The starting design was a 94-residue minibinder that laid its third helix across the strands and loops of its target, an antirepressor protein C-terminal domain-containing protein.

Target sequence: MIPEYITLAEAAKTLNLGPRKMIRTLKSRGILDNQRLPSWRYTKRGLFKVETKSFHHPVRGLQHSAKTLVSPAGLEFLRKEFAEQIDIQEAS

Starting design: DNNSSEELKRMSLSELLSKAISTFRRYKASPPGSGEAISNRALLYVTLLNIQIKGQEQYLKDKSKRSSVLFYFRKAARLAKGAGLMFEFEPEDQ

Here is the predicted structure of the unmutated complex.
Amino acid sequence: MIPEYITLAEAAKTLNLGPRKMIRTLKSRGILDNQRLPSWRYTKRGLFKVETKSFHHPVRGLQHSAKTLVSPAGLEFLRKEFAEQIDIQEAS
Amino acid sequence: DNNSSEELKRMSLSELLSKAISTFRRYKASPPGSGEAISNRALLYVTLLNIQIKGQEQYLKDKSKRSSVLFYFRKAARLAKGAGLMFEFEPEDQ
């Protein structure tokens, strides 16, 4: 069975976080780079998966795109990473 | 023409490193910030990921291969650094 992978936006929705704010925070913490590629230290733990697709561009020829997905373990990592923000919101 | 990670998984470390070097060269030849640069950097990331996975598998199967795996890891690490990718290459015992 392939683990269920979800998008970064779906992960944010599951955690009741704004997707753009979550991604911005992950970039600022060095978990994702500016192109949303994860640091290897998190990918090797099975938290993220990077999928590539090839396509032909009429002008630029063969091109590749990448999409970062979140595993079930990655979702729990994100829950812990943002747990302090959730606790602060509830105390307000 | 959807490229699959299955093609990369079947490549040897030598083939993966050759692909990583050629991909890095295309990245450096691309205008900074261009679609080509982004595309080649993403392909480089996935290629380096497969080097780490395959090298780790070989090391876990045969610990005497540490030095040969480190040869590939050191070269892959230089490519990652040159592309600004956040990659660390070390063989691990688990």

All structures and binding outcomes here were computed, with no experimental measurements behind them.

On that helix, Tyr45 nestled against target Leu37, Pro38 and Val50, while binder Arg41 formed a salt bridge with target Asp33. Binder Leu49, Gln52 and tail residues 86 to 88 gathered around target Trp40. Each round applied its swaps to the running best, initially this design.

Round 1 tried Tyr45Ile. Besides packing its ring, the tyrosine had hydrogen-bonded to target Thr43 and the backbone of Pro38. Predicted affinity fell sharply, and the binder could not be placed reliably. Isoleucine is hydrophobic too, but probably could not replace the ring's reach or its hydroxyl.

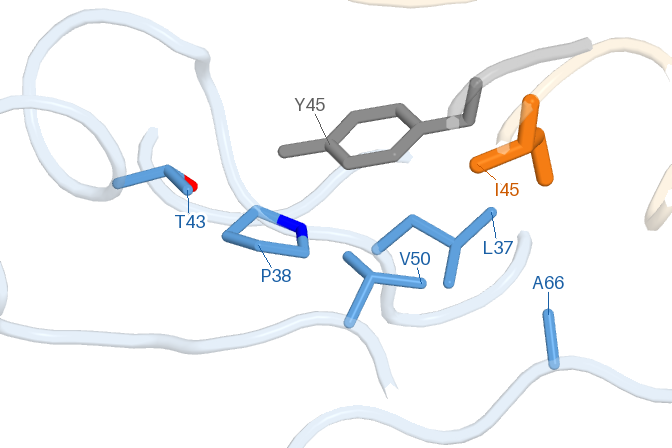
Tyr45Ile beside target Leu37, Pro38, Thr43 and Val50, with the old side chain gray, the new one orange and target residues blue. Each close-up shows one of several predicted models, with close polar atoms joined by dashes; only those that persist from model to model count as bonds in the text.

Round 2 paired Ile38Leu/Glu88Ile. Ile38 had rested on target Gln35, and Glu88 had made a salt bridge to target Arg41 and a backbone hydrogen bond to Trp40. Predicted affinity held steady, and neither swap was kept. Leu38 added a backbone hydrogen bond to Gln35, while Ile88 retained its Trp40 bond but lost the salt bridge, so gains and losses may have cancelled.

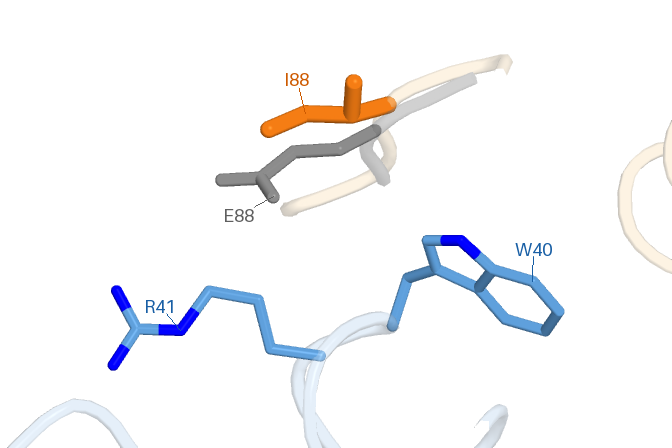
Glu88Ile with target Trp40 and Arg41.

In round 3, Gln52Phe replaced a side chain lying against target Trp40. The swap was expected neither to help nor to hurt, and was set aside. Phenylalanine met the same tryptophan, suggesting that an aromatic ring offered no particular advantage there.

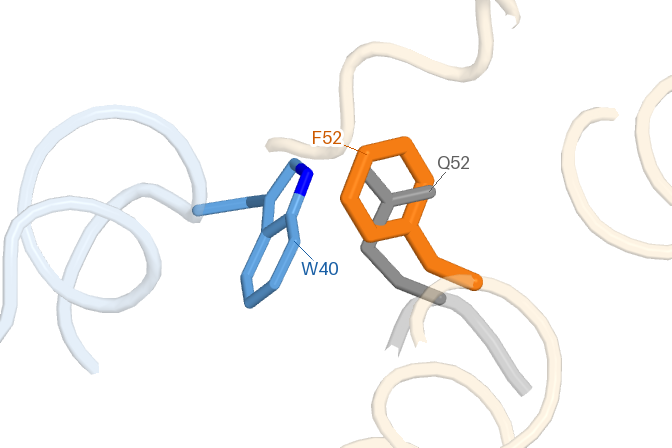
Gln52Phe next to target Trp40.

Round 4 brought Ser39Pro/Val46Leu. The binder's serine had hydrogen-bonded to the backbone of target His64, and the valine had touched Thr52. Predicted affinity hardly moved, leaving the running best in place. Pro39 leaned on target His64 and Ser65, and Leu46 on Val50, apparently an even exchange of contacts.

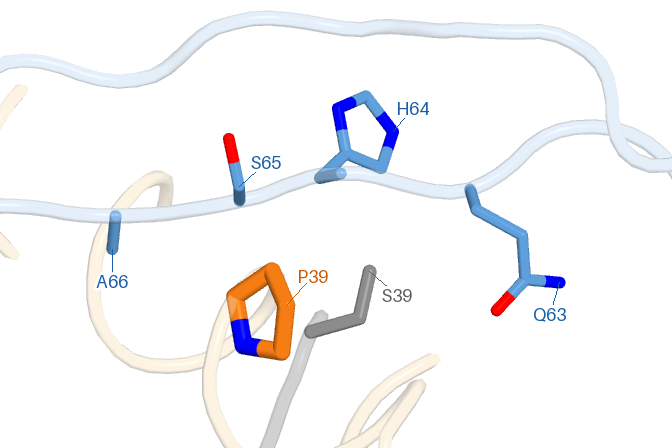
Ser39Pro alongside target Gln63, His64, Ser65 and Ala66.

Round 5 combined Gly35Phe/Tyr45Asn, changing a glycine that grazed target Arg60 and Gln63 and the tyrosine seated on Leu37, Pro38 and Val50. The pair was expected to hurt badly, and no dependable complex emerged. Asparagine can hydrogen-bond but was probably too short to fill the tyrosine's place, although bulk at position 35 may also have interfered.

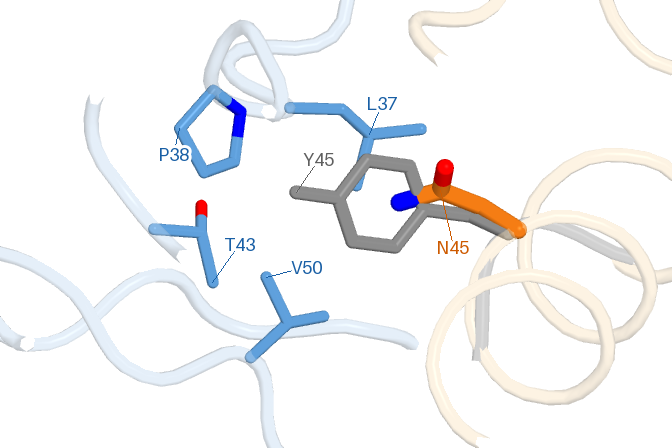
Tyr45Asn laid onto the earlier design's pose, with target Leu37, Pro38, Thr43 and Val50.

Round 6 tested Ser39Gly, removing the binder hydroxyl near the backbone of target His64, where serine had made a hydrogen bond. Predicted affinity rose substantially, and this became the running best. Glycine only brushed His64, but other contacts shifted: binder Glu36 moved from target Arg60 to Gln63, Val46 moved from Thr52 to Val50, and Leu49 reached Thr43. Losing the side chain may have let the helix settle in a way worth more than the hydrogen bond.

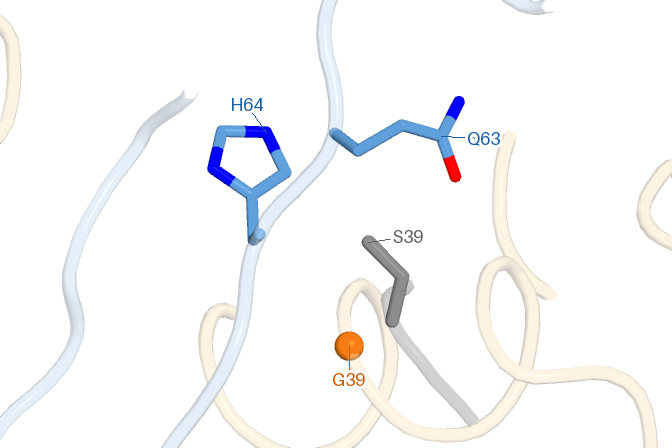
Ser39Gly near target Gln63 and His64.

Round 7 made Ser4Asn in the binder's first helix, where serine had no lasting target contact. Predicted affinity was essentially unchanged, so the serine stayed. Asn4 did hydrogen-bond to target Thr52 and Ser54, but such bonds may barely repay the cost of displacing water.

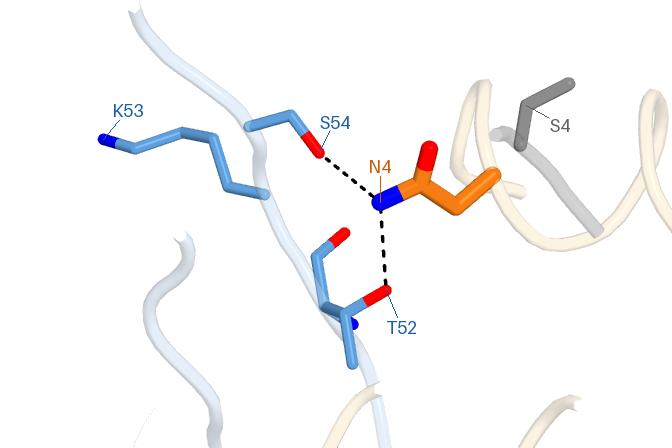
Ser4Asn with target Thr52, Lys53 and Ser54.

In round 8, Asn3Phe/Leu49Ile altered an asparagine without a steady partner and a leucine touching target Trp40 and Thr43. Expected binding stayed level, and both swaps were dropped. Phe3 only skimmed target Thr52, and Ile49 held Trp40 while losing Thr43, which suggested that the latter contact was dispensable.

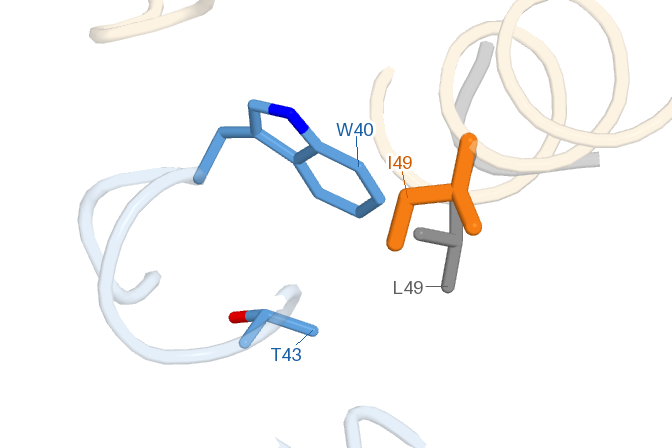
Leu49Ile beside target Trp40 and Thr43.

Round 9 applied Ser4Asn/Ser5Glu/Gln52Arg. Neither serine had consistently engaged the target, whereas Gln52 had lain against Trp40. Together the swaps were expected to help, and all were carried forward. Asn4 again bonded to target Thr52 and Ser54, now also pairing backbones with Thr52, while binder Asn2 did likewise with Ser54. Glu5 formed a salt bridge to target Lys49, and Arg52 remained on Trp40. Since Ser4Asn alone had made no difference, the salt bridge may have helped secure the binder's N-terminus along the target strand, though Arg52 could also have contributed.

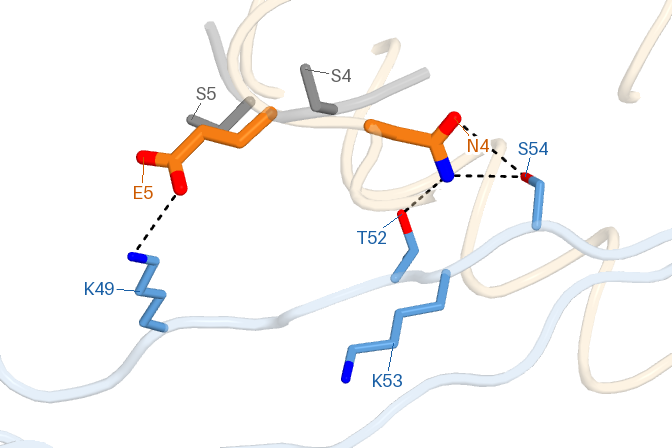
Ser4Asn/Ser5Glu with target Lys49, Thr52, Lys53 and Ser54.

Round 10 introduced Ile38Asn/Gly39Thr/Ala42Met. Ile38 had contacted target Gln35, Gly39 had just reached His64, and Ala42 had sat lightly by Leu37, Thr52 and Ala66. Predicted affinity fell steeply. Yet Asn38 kept its partner, Thr39 pressed on target His64 and Ser65, and Met42 met Leu37, Val50, Ala66 and Lys67. The added contacts did not explain the loss, though larger side chains might have kept the helix from seating comfortably.

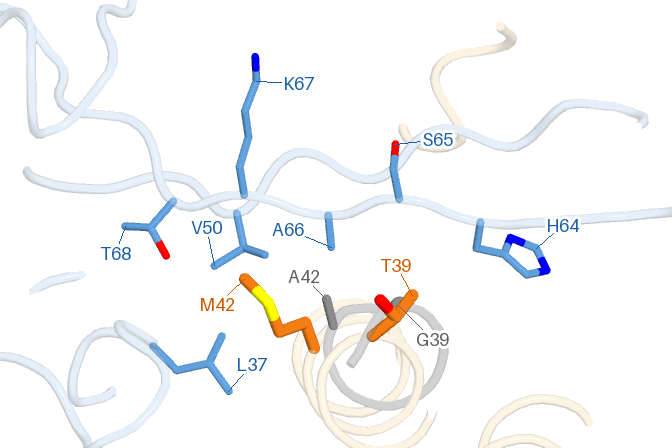
Gly39Thr/Ala42Met among target Leu37, Val50, His64, Ser65, Ala66 and Lys67.

Round 11 made Asn2Tyr/Phe87Leu at opposite ends of the binder. Asn2 had paired backbones with target Ser54, and Phe87 had rested against Trp40. Predicted affinity rose, and both swaps joined the running best. Tyr2 preserved the backbone bond and added packing against Ser54, while Leu87 stayed on Trp40. Either the extra packing or a better fit of leucine could have been responsible.

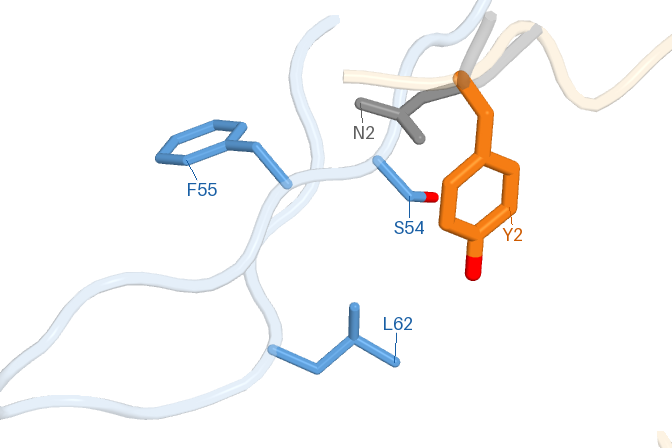
Asn2Tyr near target Ser54, Phe55 and Leu62.

Round 12 tried Gly39Glu/Arg41Leu/Glu92Tyr. Gly39 had lightly touched target His64, binder Arg41 had bonded to Asp33 and Gln35, and Glu92 had paired with the charge of Lys44. The combination was expected to hurt severely, and it yielded no trustworthy placement. Removing salt bridges while crowding position 39 was a plausible cause, but the effects could not be separated.

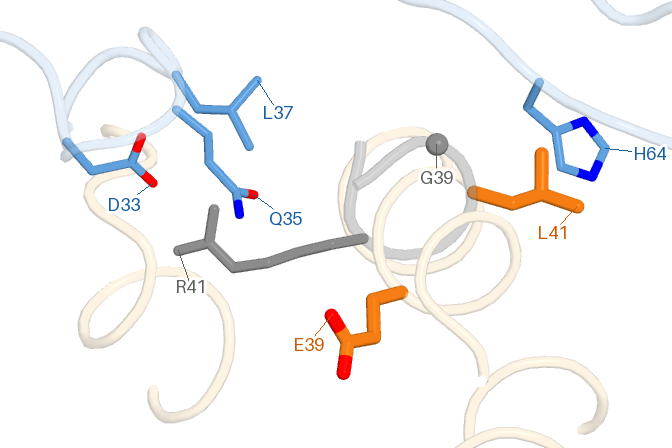
Gly39Glu/Arg41Leu laid onto the earlier design's pose, with target Asp33, Gln35, Leu37 and His64.

In round 13, Ala42Arg/Tyr45Gln replaced the alanine just touching target Leu37, Thr52 and Ala66, and the tyrosine bonded to Pro38 and Thr43. A large fall in predicted affinity followed, with the binder's position left uncertain. Like the earlier replacements of Tyr45, this pointed to a need for its ring and hydroxyl, though a long, charged arginine may also have fitted poorly.

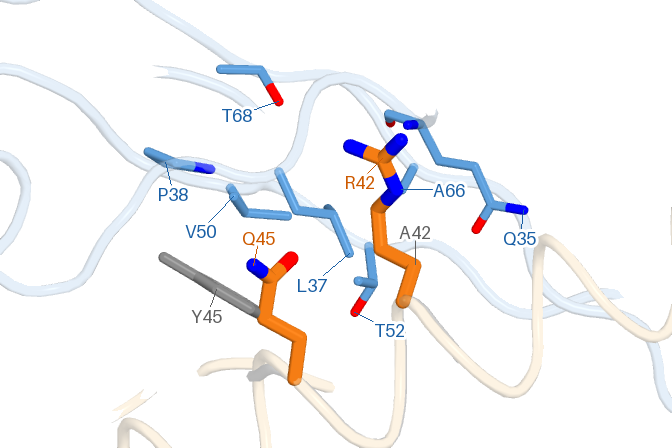
Ala42Arg/Tyr45Gln laid onto the earlier design's pose, with target Leu37, Pro38, Val50, Thr52 and Ala66.

Round 14 joined Tyr2Asn/Leu43Phe. Tyr2 had lain along target Ser54, and Leu43 against His64. Predicted affinity fell far below that of the running best, and no reliable arrangement was found. Earlier designs had docked well with Asn2, so suspicion rested mainly on the bulkier ring at position 43.

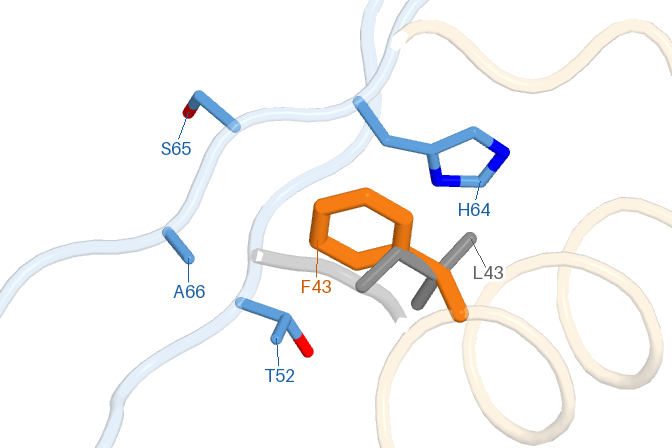
Leu43Phe with target Thr52, His64, Ser65 and Ala66.

Round 15 tested Asn40Ala/Leu87Phe, where Asn40 had grazed target His64 and Leu87 had contacted Trp40. These swaps were expected to hurt and were not kept. Both new residues retained those partners, and binder Arg26 even gained a hydrogen bond to His64, so the contacts gave no clear explanation. A preference for leucine at position 87 would have agreed with round 11.

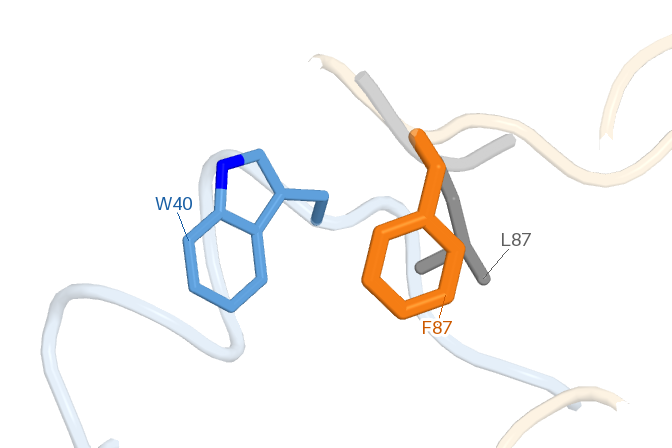
Leu87Phe against target Trp40.

Round 16 combined Tyr2Asn/Lys19Leu. The tyrosine had packed and paired backbones with target Ser54, while Lys19, in the second helix, had no stable target contact. Predicted affinity was about the same, and the running best stood. Asn2 kept the backbone pairing and added a hydrogen bond to the Ser54 backbone, while Leu19 remained unengaged. This suggested, without isolating either swap, that Phe87Leu had driven the gain in round 11 and Leu43Phe the loss in round 14.

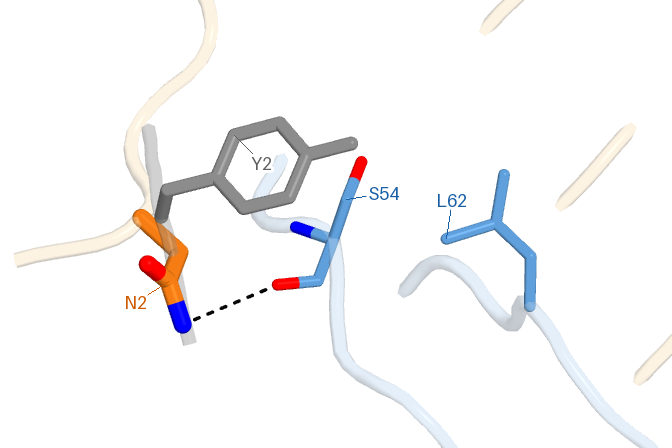
Tyr2Asn beside target Ser54 and Leu62.

The best design overall came from round 11 and carried Asn2Tyr/Ser4Asn/Ser5Glu/Ser39Gly/Gln52Arg/Phe87Leu. Its interface was confidently modelled, and its predicted affinity was far above that of the start.

Final design: DYNNEEELKRMSLSELLSKAISTFRRYKASPPGSGEAIGNRALLYVTLLNIRIKGQEQYLKDKSKRSSVLFYFRKAARLAKGAGLMLEFEPEDQ

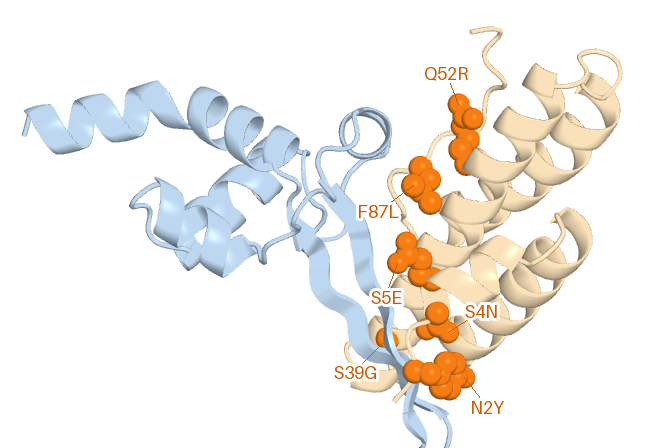
The whole final complex, with the target pale blue, the binder pale orange and side chains differing from the start as orange spheres.

For this target, the predictions favored a helix anchored by Tyr45, its ring against target Leu37, Pro38 and Val50 and its hydroxyl available to Pro38 and Thr43. Glycine at binder position 39 gave the clearest single gain. Small Ala42, aliphatic Leu43 and the charges of binder Arg41 and Glu92, facing target Asp33 and Lys44, also seemed worth preserving, although these were only changed in combinations.

Around target Trp40, the favored design used a backbone bond from Met86 and packing from Leu49 and Leu87, with leucine probably preferable to phenylalanine at 87. Position 52 accepted quite different side chains. At the N-terminus, the predictions favored backbone pairing with target Thr52 and Ser54, accompanied by Asn4 and an acidic residue 5 near target Lys49, while either tyrosine or asparagine served at position 2. They argued against replacing Tyr45 and, less certainly, against adding bulk at binder positions 39, 42 and 43, even where it created more contacts.